How does a small protein grip a surface where greasy tryptophan and leucine side chains lie among charged ones? It has to shield the former from water without leaving the latter short of partners. That was the problem posed by a largely helical site on our target, a bacterial phage integrase N-terminal SAM-like domain-containing protein.

The target sequence: MRETKTKDLDNVFFWETAWRFLDYELLKIRKKSLNTVAAYRASLNIYIDYLENVKGIRRENICFSDLGKENLKEYLMWMTEDKKWSPKTCNLRMTAIRSLLSYASEECIDITPLSVSSKTGPMSRFSAN

The starting minibinder, with 63 residues and two helices: MKNKNDENGYFSDRNLKAFEARLKAAKSEIEYMKEKGYSEEEILEFRLEAAREMKEFIRKLPQ

Every structure and outcome here came from computer prediction, and nothing was measured at the bench.

## Mutant 1: Two leucines

We began with alanine in place of the binder's Leu23, which touched target Glu16 and Trp19, and phenylalanine in place of Leu48, which met target Lys5 and Leu9. Affinity was expected to stay about the same, so neither was kept. The binder shifted, Ala23 lost the tryptophan, and Phe48 retained both partners. New contacts elsewhere may have compensated.

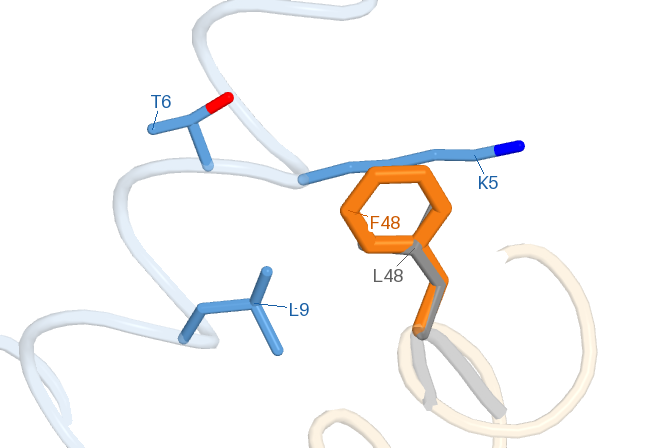
Phenylalanine (orange) in place of Leu48 (gray), with target Lys5, Thr6 and Leu9 (blue). Only one of the repeated predictions is pictured each time, with dashes for its possible hydrogen bonds; only those that persist from model to model count as bonds in the text.

## Mutant 2: Tyrosine and lysine

Next came isoleucine in place of Tyr10 and tyrosine in place of Lys55. From the opening loop, Tyr10 had rested on target Trp15 and Ile48 and hydrogen-bonded to Asn45, Asp49 and Arg59. Lys55 had formed a salt bridge with target Asp8. The pair was expected to reduce affinity sharply. No reliable binding arrangement emerged, perhaps because two polar attachments were disturbed together.

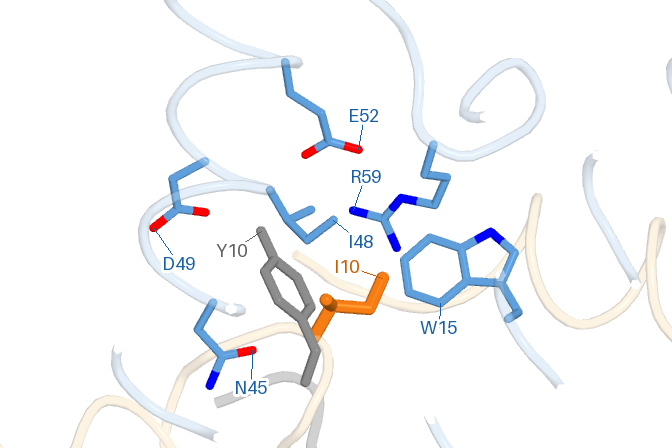
Isoleucine in place of Tyr10, with target Trp15, Ile48, Asp49 and Arg59.

## Mutant 3: Near the C-terminus

This mutant had isoleucine in place of the binder's Arg59, which touched target Glu60, and alanine in place of both Leu61 and Pro62. Leu61 had contacted target Trp15 and Arg59, while Pro62 only grazed that arginine. A large reduction in affinity was expected. The binder could not be placed with confidence, leaving the cause unresolved.

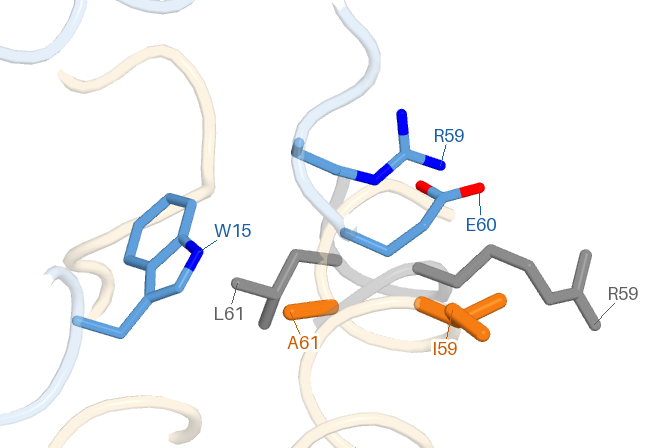
Isoleucine in place of binder Arg59 and alanine in place of Leu61, with target Trp15, Arg59 and Glu60.

## Mutant 4: Along the second helix

Here we had glutamine in place of Leu48, isoleucine in place of Ala51 and tyrosine in place of Ile58. Their target partners had been, respectively, Lys5 and Leu9; Asp8; and Trp15, Arg59 and Glu60. The combination was expected to reduce affinity. The binder moved, bringing Gln48 to target Thr4 and Ile51 to target Val12 and Leu114, while Tyr58 kept only the tryptophan. Added bulk may have unseated the helix.

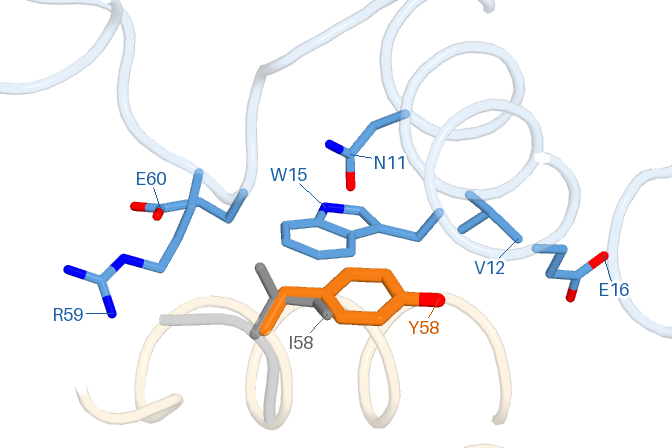
Tyrosine in place of Ile58, with target Trp15, Arg59 and Glu60.

## Mutant 5: The loop and both helices

Alanine went in place of Gly9, isoleucine in place of Leu16 and tyrosine in place of Met54. On the target, the glycine had brushed Asn45, the leucine had met Trp19 and the methionine Val12. Expected affinity fell. Yet all three replacements gained contact, with Ile16 reaching target Asp23 and Tyr54 target Trp15, so the contacts offered no clear explanation.

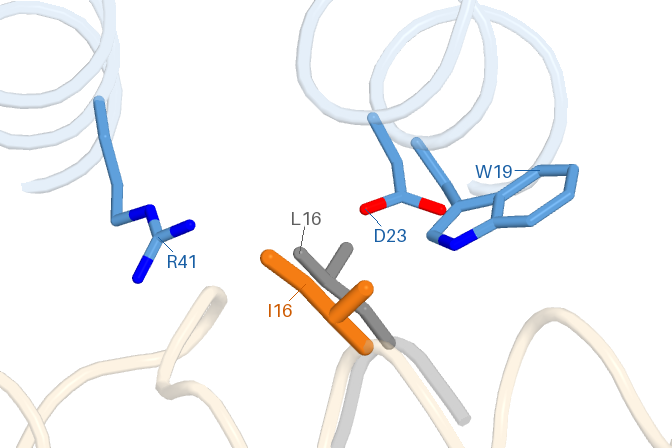
Isoleucine in place of Leu16, with target Trp19, Asp23 and Arg41.

## Mutant 6: Neighboring rings

What about methionine in place of Tyr10 and valine in place of Phe11? Beside the hydrogen-bonding tyrosine, Phe11 had nestled among target Trp15, Ala18, Leu22, Arg41, Leu44 and Ile48. These mutations were expected to reduce affinity. Met10 lacked the hydrogen bonds to target Asp49 and Arg59, and Val11 no longer reached the pocket's leucines. Either loss could have mattered.

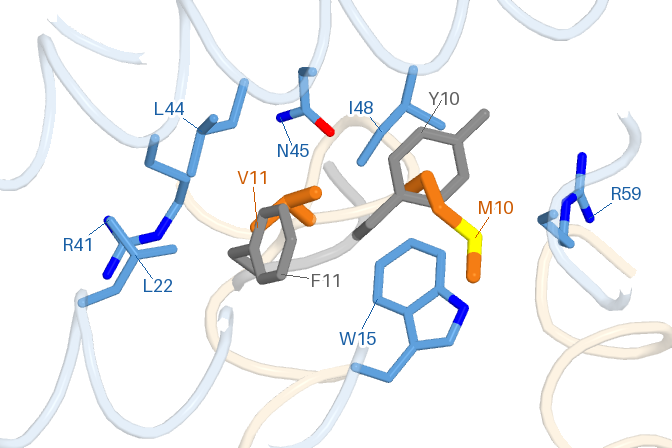
Valine in place of Phe11 and methionine in place of Tyr10, with target Trp15, Leu22, Leu44 and Ile48.

## Mutant 7: Two changes of charge

Then came asparagine in place of Asp13, the salt-bridge partner of target Arg41, and arginine in place of Gln63, which skimmed target Asp49, Glu52 and Arg59. No appreciable change in affinity was expected, and the starting design stayed. Asn13 scarcely reached its former partner, while Arg63 leaned on target Asp49. The salt bridge seemed dispensable, unless this new contact offset its loss.

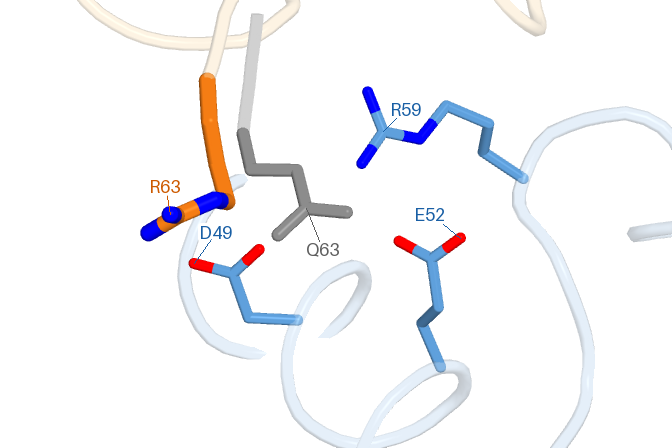
Arginine in place of Gln63, with target Asp49, Glu52 and Arg59.

## Mutant 8: First helix and tail

This mutant put glutamate in place of Leu16 and valine in place of Leu23, both neighbors of target Trp19, plus tryptophan in place of the loosely engaged Gln63. Together they were expected to reduce affinity. Although Trp63 hydrogen-bonded to target Asp49, Val23 made little contact, and Glu16 sat near target Asp23, where the negative charges probably repelled each other.

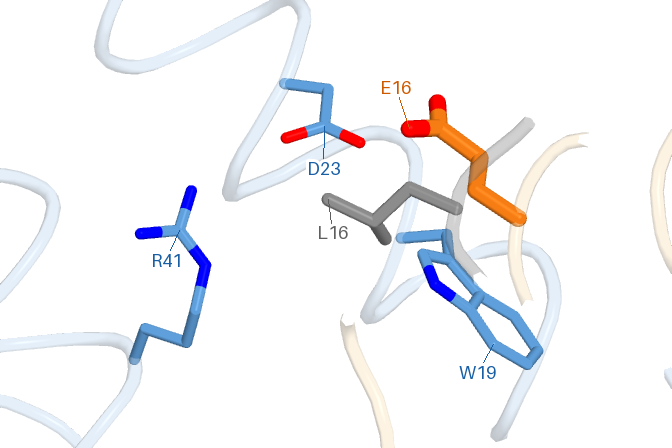
Glutamate in place of Leu16, with target Trp19, Asp23 and Arg41.

## Mutant 9: Positions 9 and 23

Valine appeared again in place of Leu23, which lay against target Glu16 and Trp19, now with glutamate in place of Gly9, near target Asn45. Reduced affinity was expected. Glu9 added little, and Val23 lost the tryptophan. Alanine had lost it too without an overall penalty, so valine's poorer fit to helices, or the loss of glycine's flexibility, seemed likelier causes.

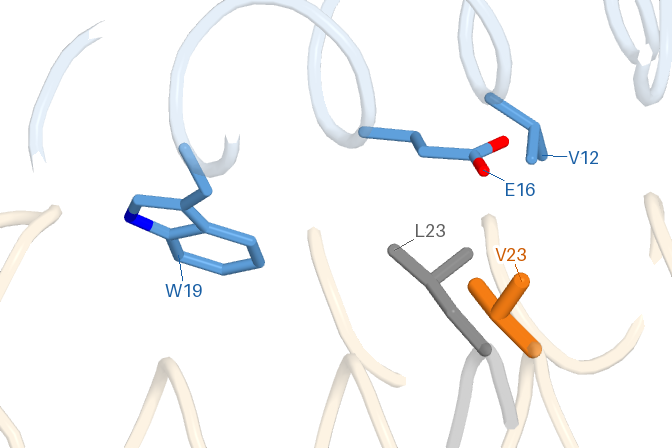
Valine in place of Leu23, with target Val12, Glu16 and Trp19.

## Mutant 10: Positions 47, 58 and 59

The second helix received tyrosine in place of Arg47, methionine in place of Ile58 and glutamate in place of Arg59. Their target contacts had included Leu9, Trp15 and Glu60, respectively. This set was expected to reduce affinity greatly. Those contacts persisted, but Glu59 now put a negative charge beside target Glu60, and binder Tyr10 lost some packing. Repulsion plausibly contributed.

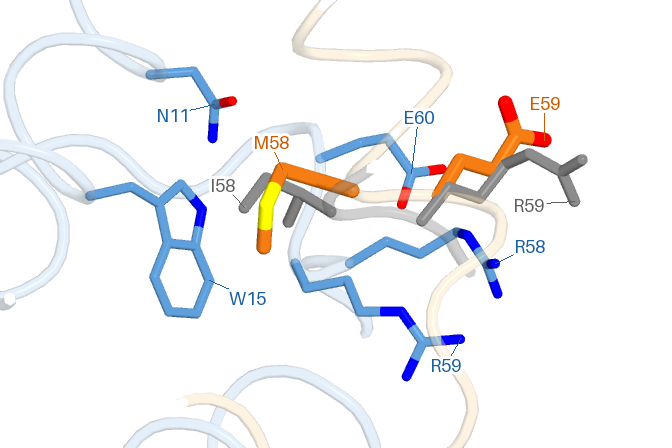
Methionine in place of Ile58 and glutamate in place of binder Arg59, with target Trp15, Arg59 and Glu60.

## Mutant 11: Early in the first helix

Still on the starting design, lysine went in place of Asp13, which paired with target Arg41, and glycine in place of Leu16, which rested on target Trp19. The pair was expected to enhance affinity greatly, and this became the best design so far.

Locally, that was puzzling: Lys13 faced a like charge, and Gly16 hardly met the tryptophan. But binder Phe11 gained contact with target Phe14 and a backbone hydrogen bond to target Asn45. Removing the leucine may have let the loop settle closer, though neither mutation was tested alone.

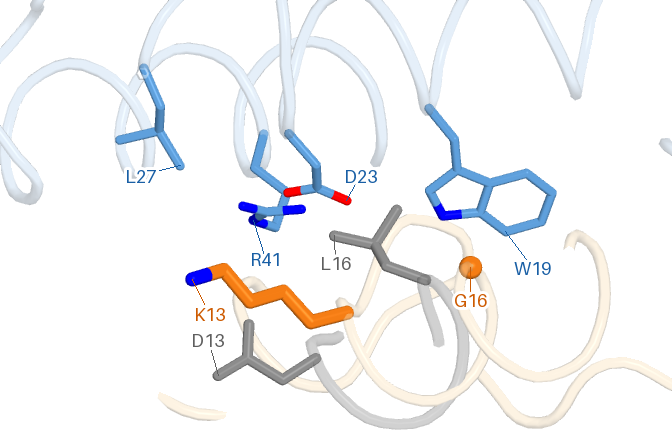
Lysine in place of Asp13 and glycine in place of Leu16, with target Trp19, Asp23 and Arg41.

## Mutant 12: Positions 11, 45 and 58

With Lys13 and Gly16 carried forward, we had alanine in place of the pocket residue Phe11, aspartate in place of Glu45, which had no lasting contact, and asparagine in place of Ile58, which touched target Trp15 and Trp19. Expected affinity dropped steeply. No dependable complex was predicted, plausibly because two hydrophobic contacts had been stripped away.

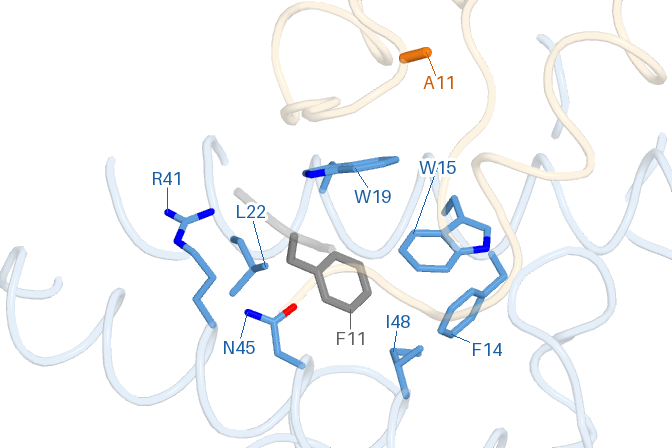
Alanine in place of Phe11, overlaid on the earlier design's pose, with target Phe14, Trp15, Leu22 and Ile48.

## Mutant 13: Around the pocket

Now came glutamine in place of Gly9, tryptophan in place of Phe11 and valine in place of Gly16. Flanking the pocket-bound phenylalanine, the glycines had only brushed target Asn45 and Trp19. The trio was expected to reduce affinity substantially. Gln9 found no partner, Trp11 missed target Leu44, and Val16 pressed on target Trp19. Binder Tyr10 and Ser12 lost backbone hydrogen bonds, suggesting that bulk had displaced the loop.

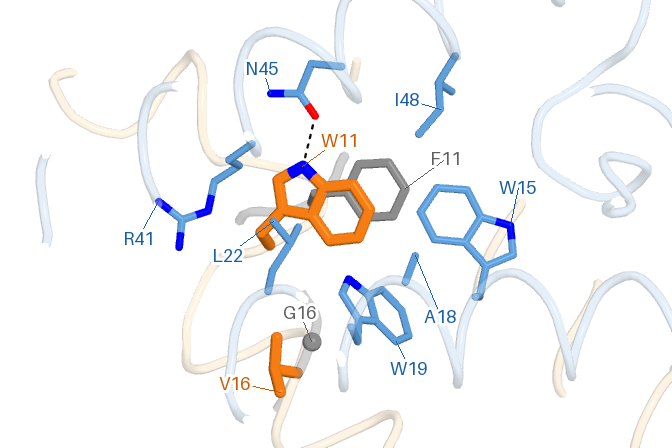
Tryptophan in place of Phe11 and valine in place of Gly16, with target Trp15, Trp19 and Asn45.

## Mutant 14: Hydrophobic exchanges

Leucine went in place of Phe11 in the pocket, valine in place of Ile30, which had no regular target partner, and leucine in place of Met54, against target Val12. These were expected to enhance affinity, and all three joined the best design so far. Leu11 preserved most pocket contacts and the backbone hydrogen bonds, Leu54 kept its partner, and Val30 remained uninvolved. Binder Ile58 and Arg59 gained backbone hydrogen bonds to target Arg59, perhaps outweighing the bond lost between binder Tyr10 and target Asp49.

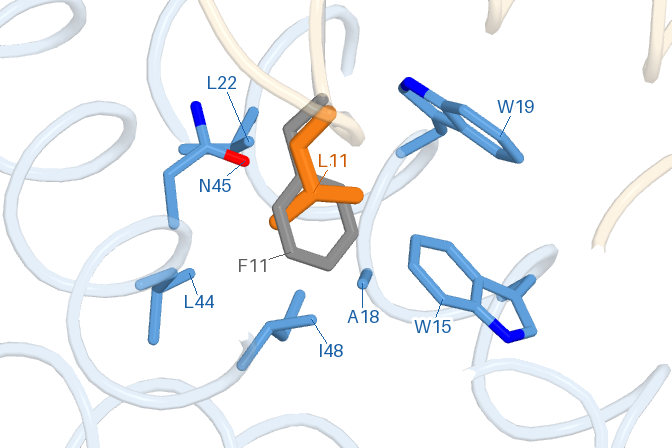
Leucine in place of Phe11, with target Trp15, Ala18, Leu22, Leu44 and Ile48.

## Mutant 15: Positions 15 and 44

Next was aspartate in place of Asn15, which touched target Trp19, with methionine in place of Leu44, which lacked a consistent contact. Expected affinity hardly moved, and neither was retained. Asp15 only grazed the tryptophan, as Met44 did target Leu9. Binder Tyr10 regained target Asp49 while hydrogen bonds to target Arg59 were lost, possibly an even trade.

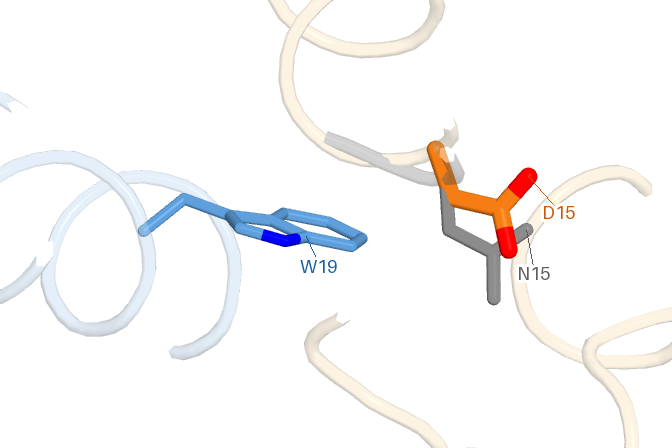
Aspartate in place of Asn15, with target Trp19.

## Mutant 16: Two lysines and a glutamine

Here glycine stood in place of Lys13, which lay against target Asp23 and Arg41, and asparagine in place of both Lys60 and Gln63, which had little or no contact. Affinity was expected to hold steady, so the best design so far stood. Gly13 made only glancing contact and the asparagines none that lasted, suggesting that the lysine at 13 was not essential.

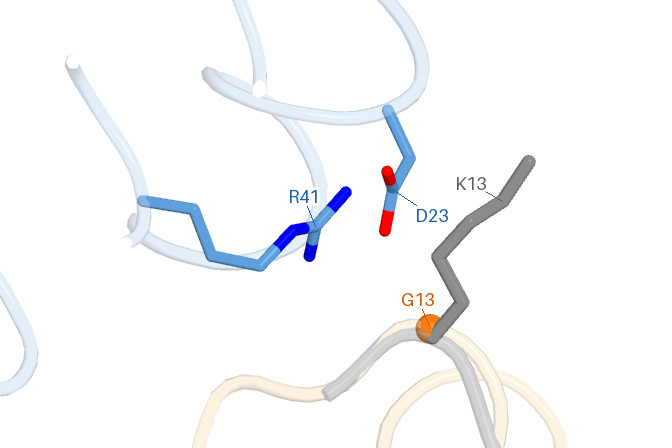
Glycine in place of Lys13, with target Asp23 and Arg41.

## Mutant 17: Basic side chains

This time lysine went in place of the pocket's occupant, Leu11, and arginine in place of Lys13, beside target Asp23 and Arg41. The expectation was a severe reduction in affinity. With no trustworthy complex to inspect, the likeliest explanation was the cost of burying a charge in a hydrophobic pocket.

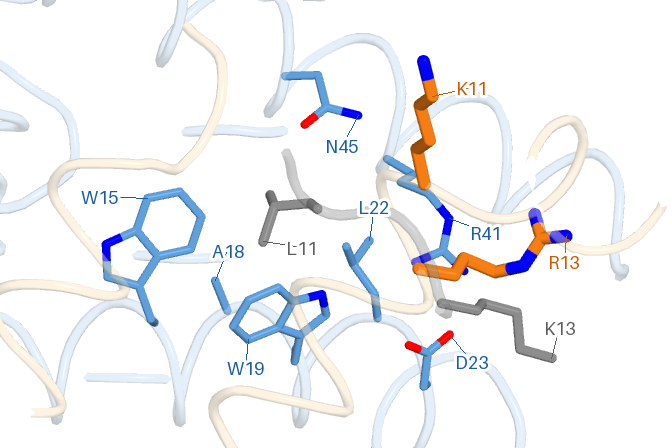
Lysine in place of Leu11 and arginine in place of Lys13, overlaid on the earlier design's pose, with target Trp19, Leu22, Asp23 and Arg41.

## Mutant 18: Positions 10, 11 and 19

This mutant carried asparagine in place of Tyr10, isoleucine in place of Leu11 and methionine in place of Phe19. All three had touched target Trp15, and Phe19 also met target Val12, Glu16 and Trp19. The mutations were expected to reduce affinity drastically. The binder's position became uncertain, perhaps because two rings were removed while the pocket residue changed shape.

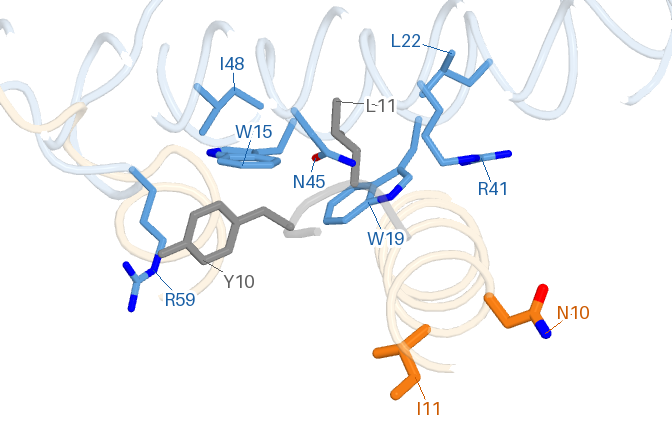
Isoleucine in place of Leu11 and asparagine in place of Tyr10, overlaid on the earlier design's pose, with target Trp15, Trp19, Ile48 and Arg59.

## What the predictions favored

The best design overall was mutant 14, carrying Leu11, Lys13, Gly16, Val30 and Leu54. Together these were expected to enhance affinity greatly over the start.

Its sequence: MKNKNDENGYLSKRNGKAFEARLKAAKSEVEYMKEKGYSEEEILEFRLEAARELKEFIRKLPQ

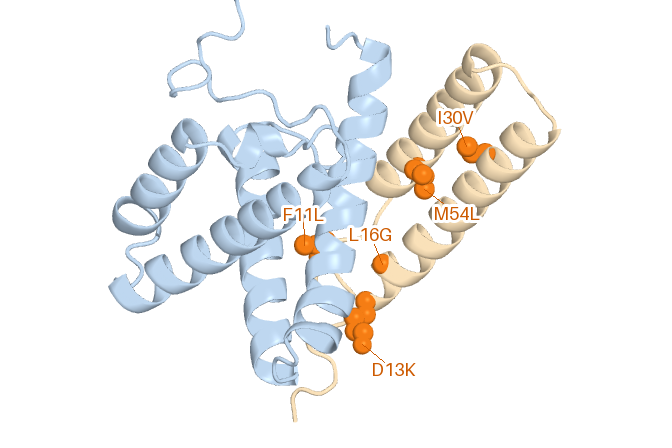
The final complex, with the target pale blue, the binder pale orange and side chains that differ from the start as orange spheres.

So what did this target want? The predictions favored a closely seated binder loop, held by backbone hydrogen bonds to target Trp19, Arg41 and Asn45. Tyrosine at binder position 10 offered both packing and hydrogen bonding, while leucine or phenylalanine at 11 filled the hydrophobic pocket. Glycine at 16 appeared to make room, and position 13 seemed tolerant.

Beyond the loop, the favored designs kept hydrophobic side chains at 19 and 58 against target Trp15 and Trp19, and at 54 against target Val12. Binder Lys27 and Lys55 paired with target Glu16 and Asp8.

The predictions disfavored small, charged, beta-branched or oversized residues at binder position 11, bulk at 16, replacement of Tyr10 or Ile58, and an acid beside target Glu60. Because every mutant combined mutations, each of these preferences remained an inference.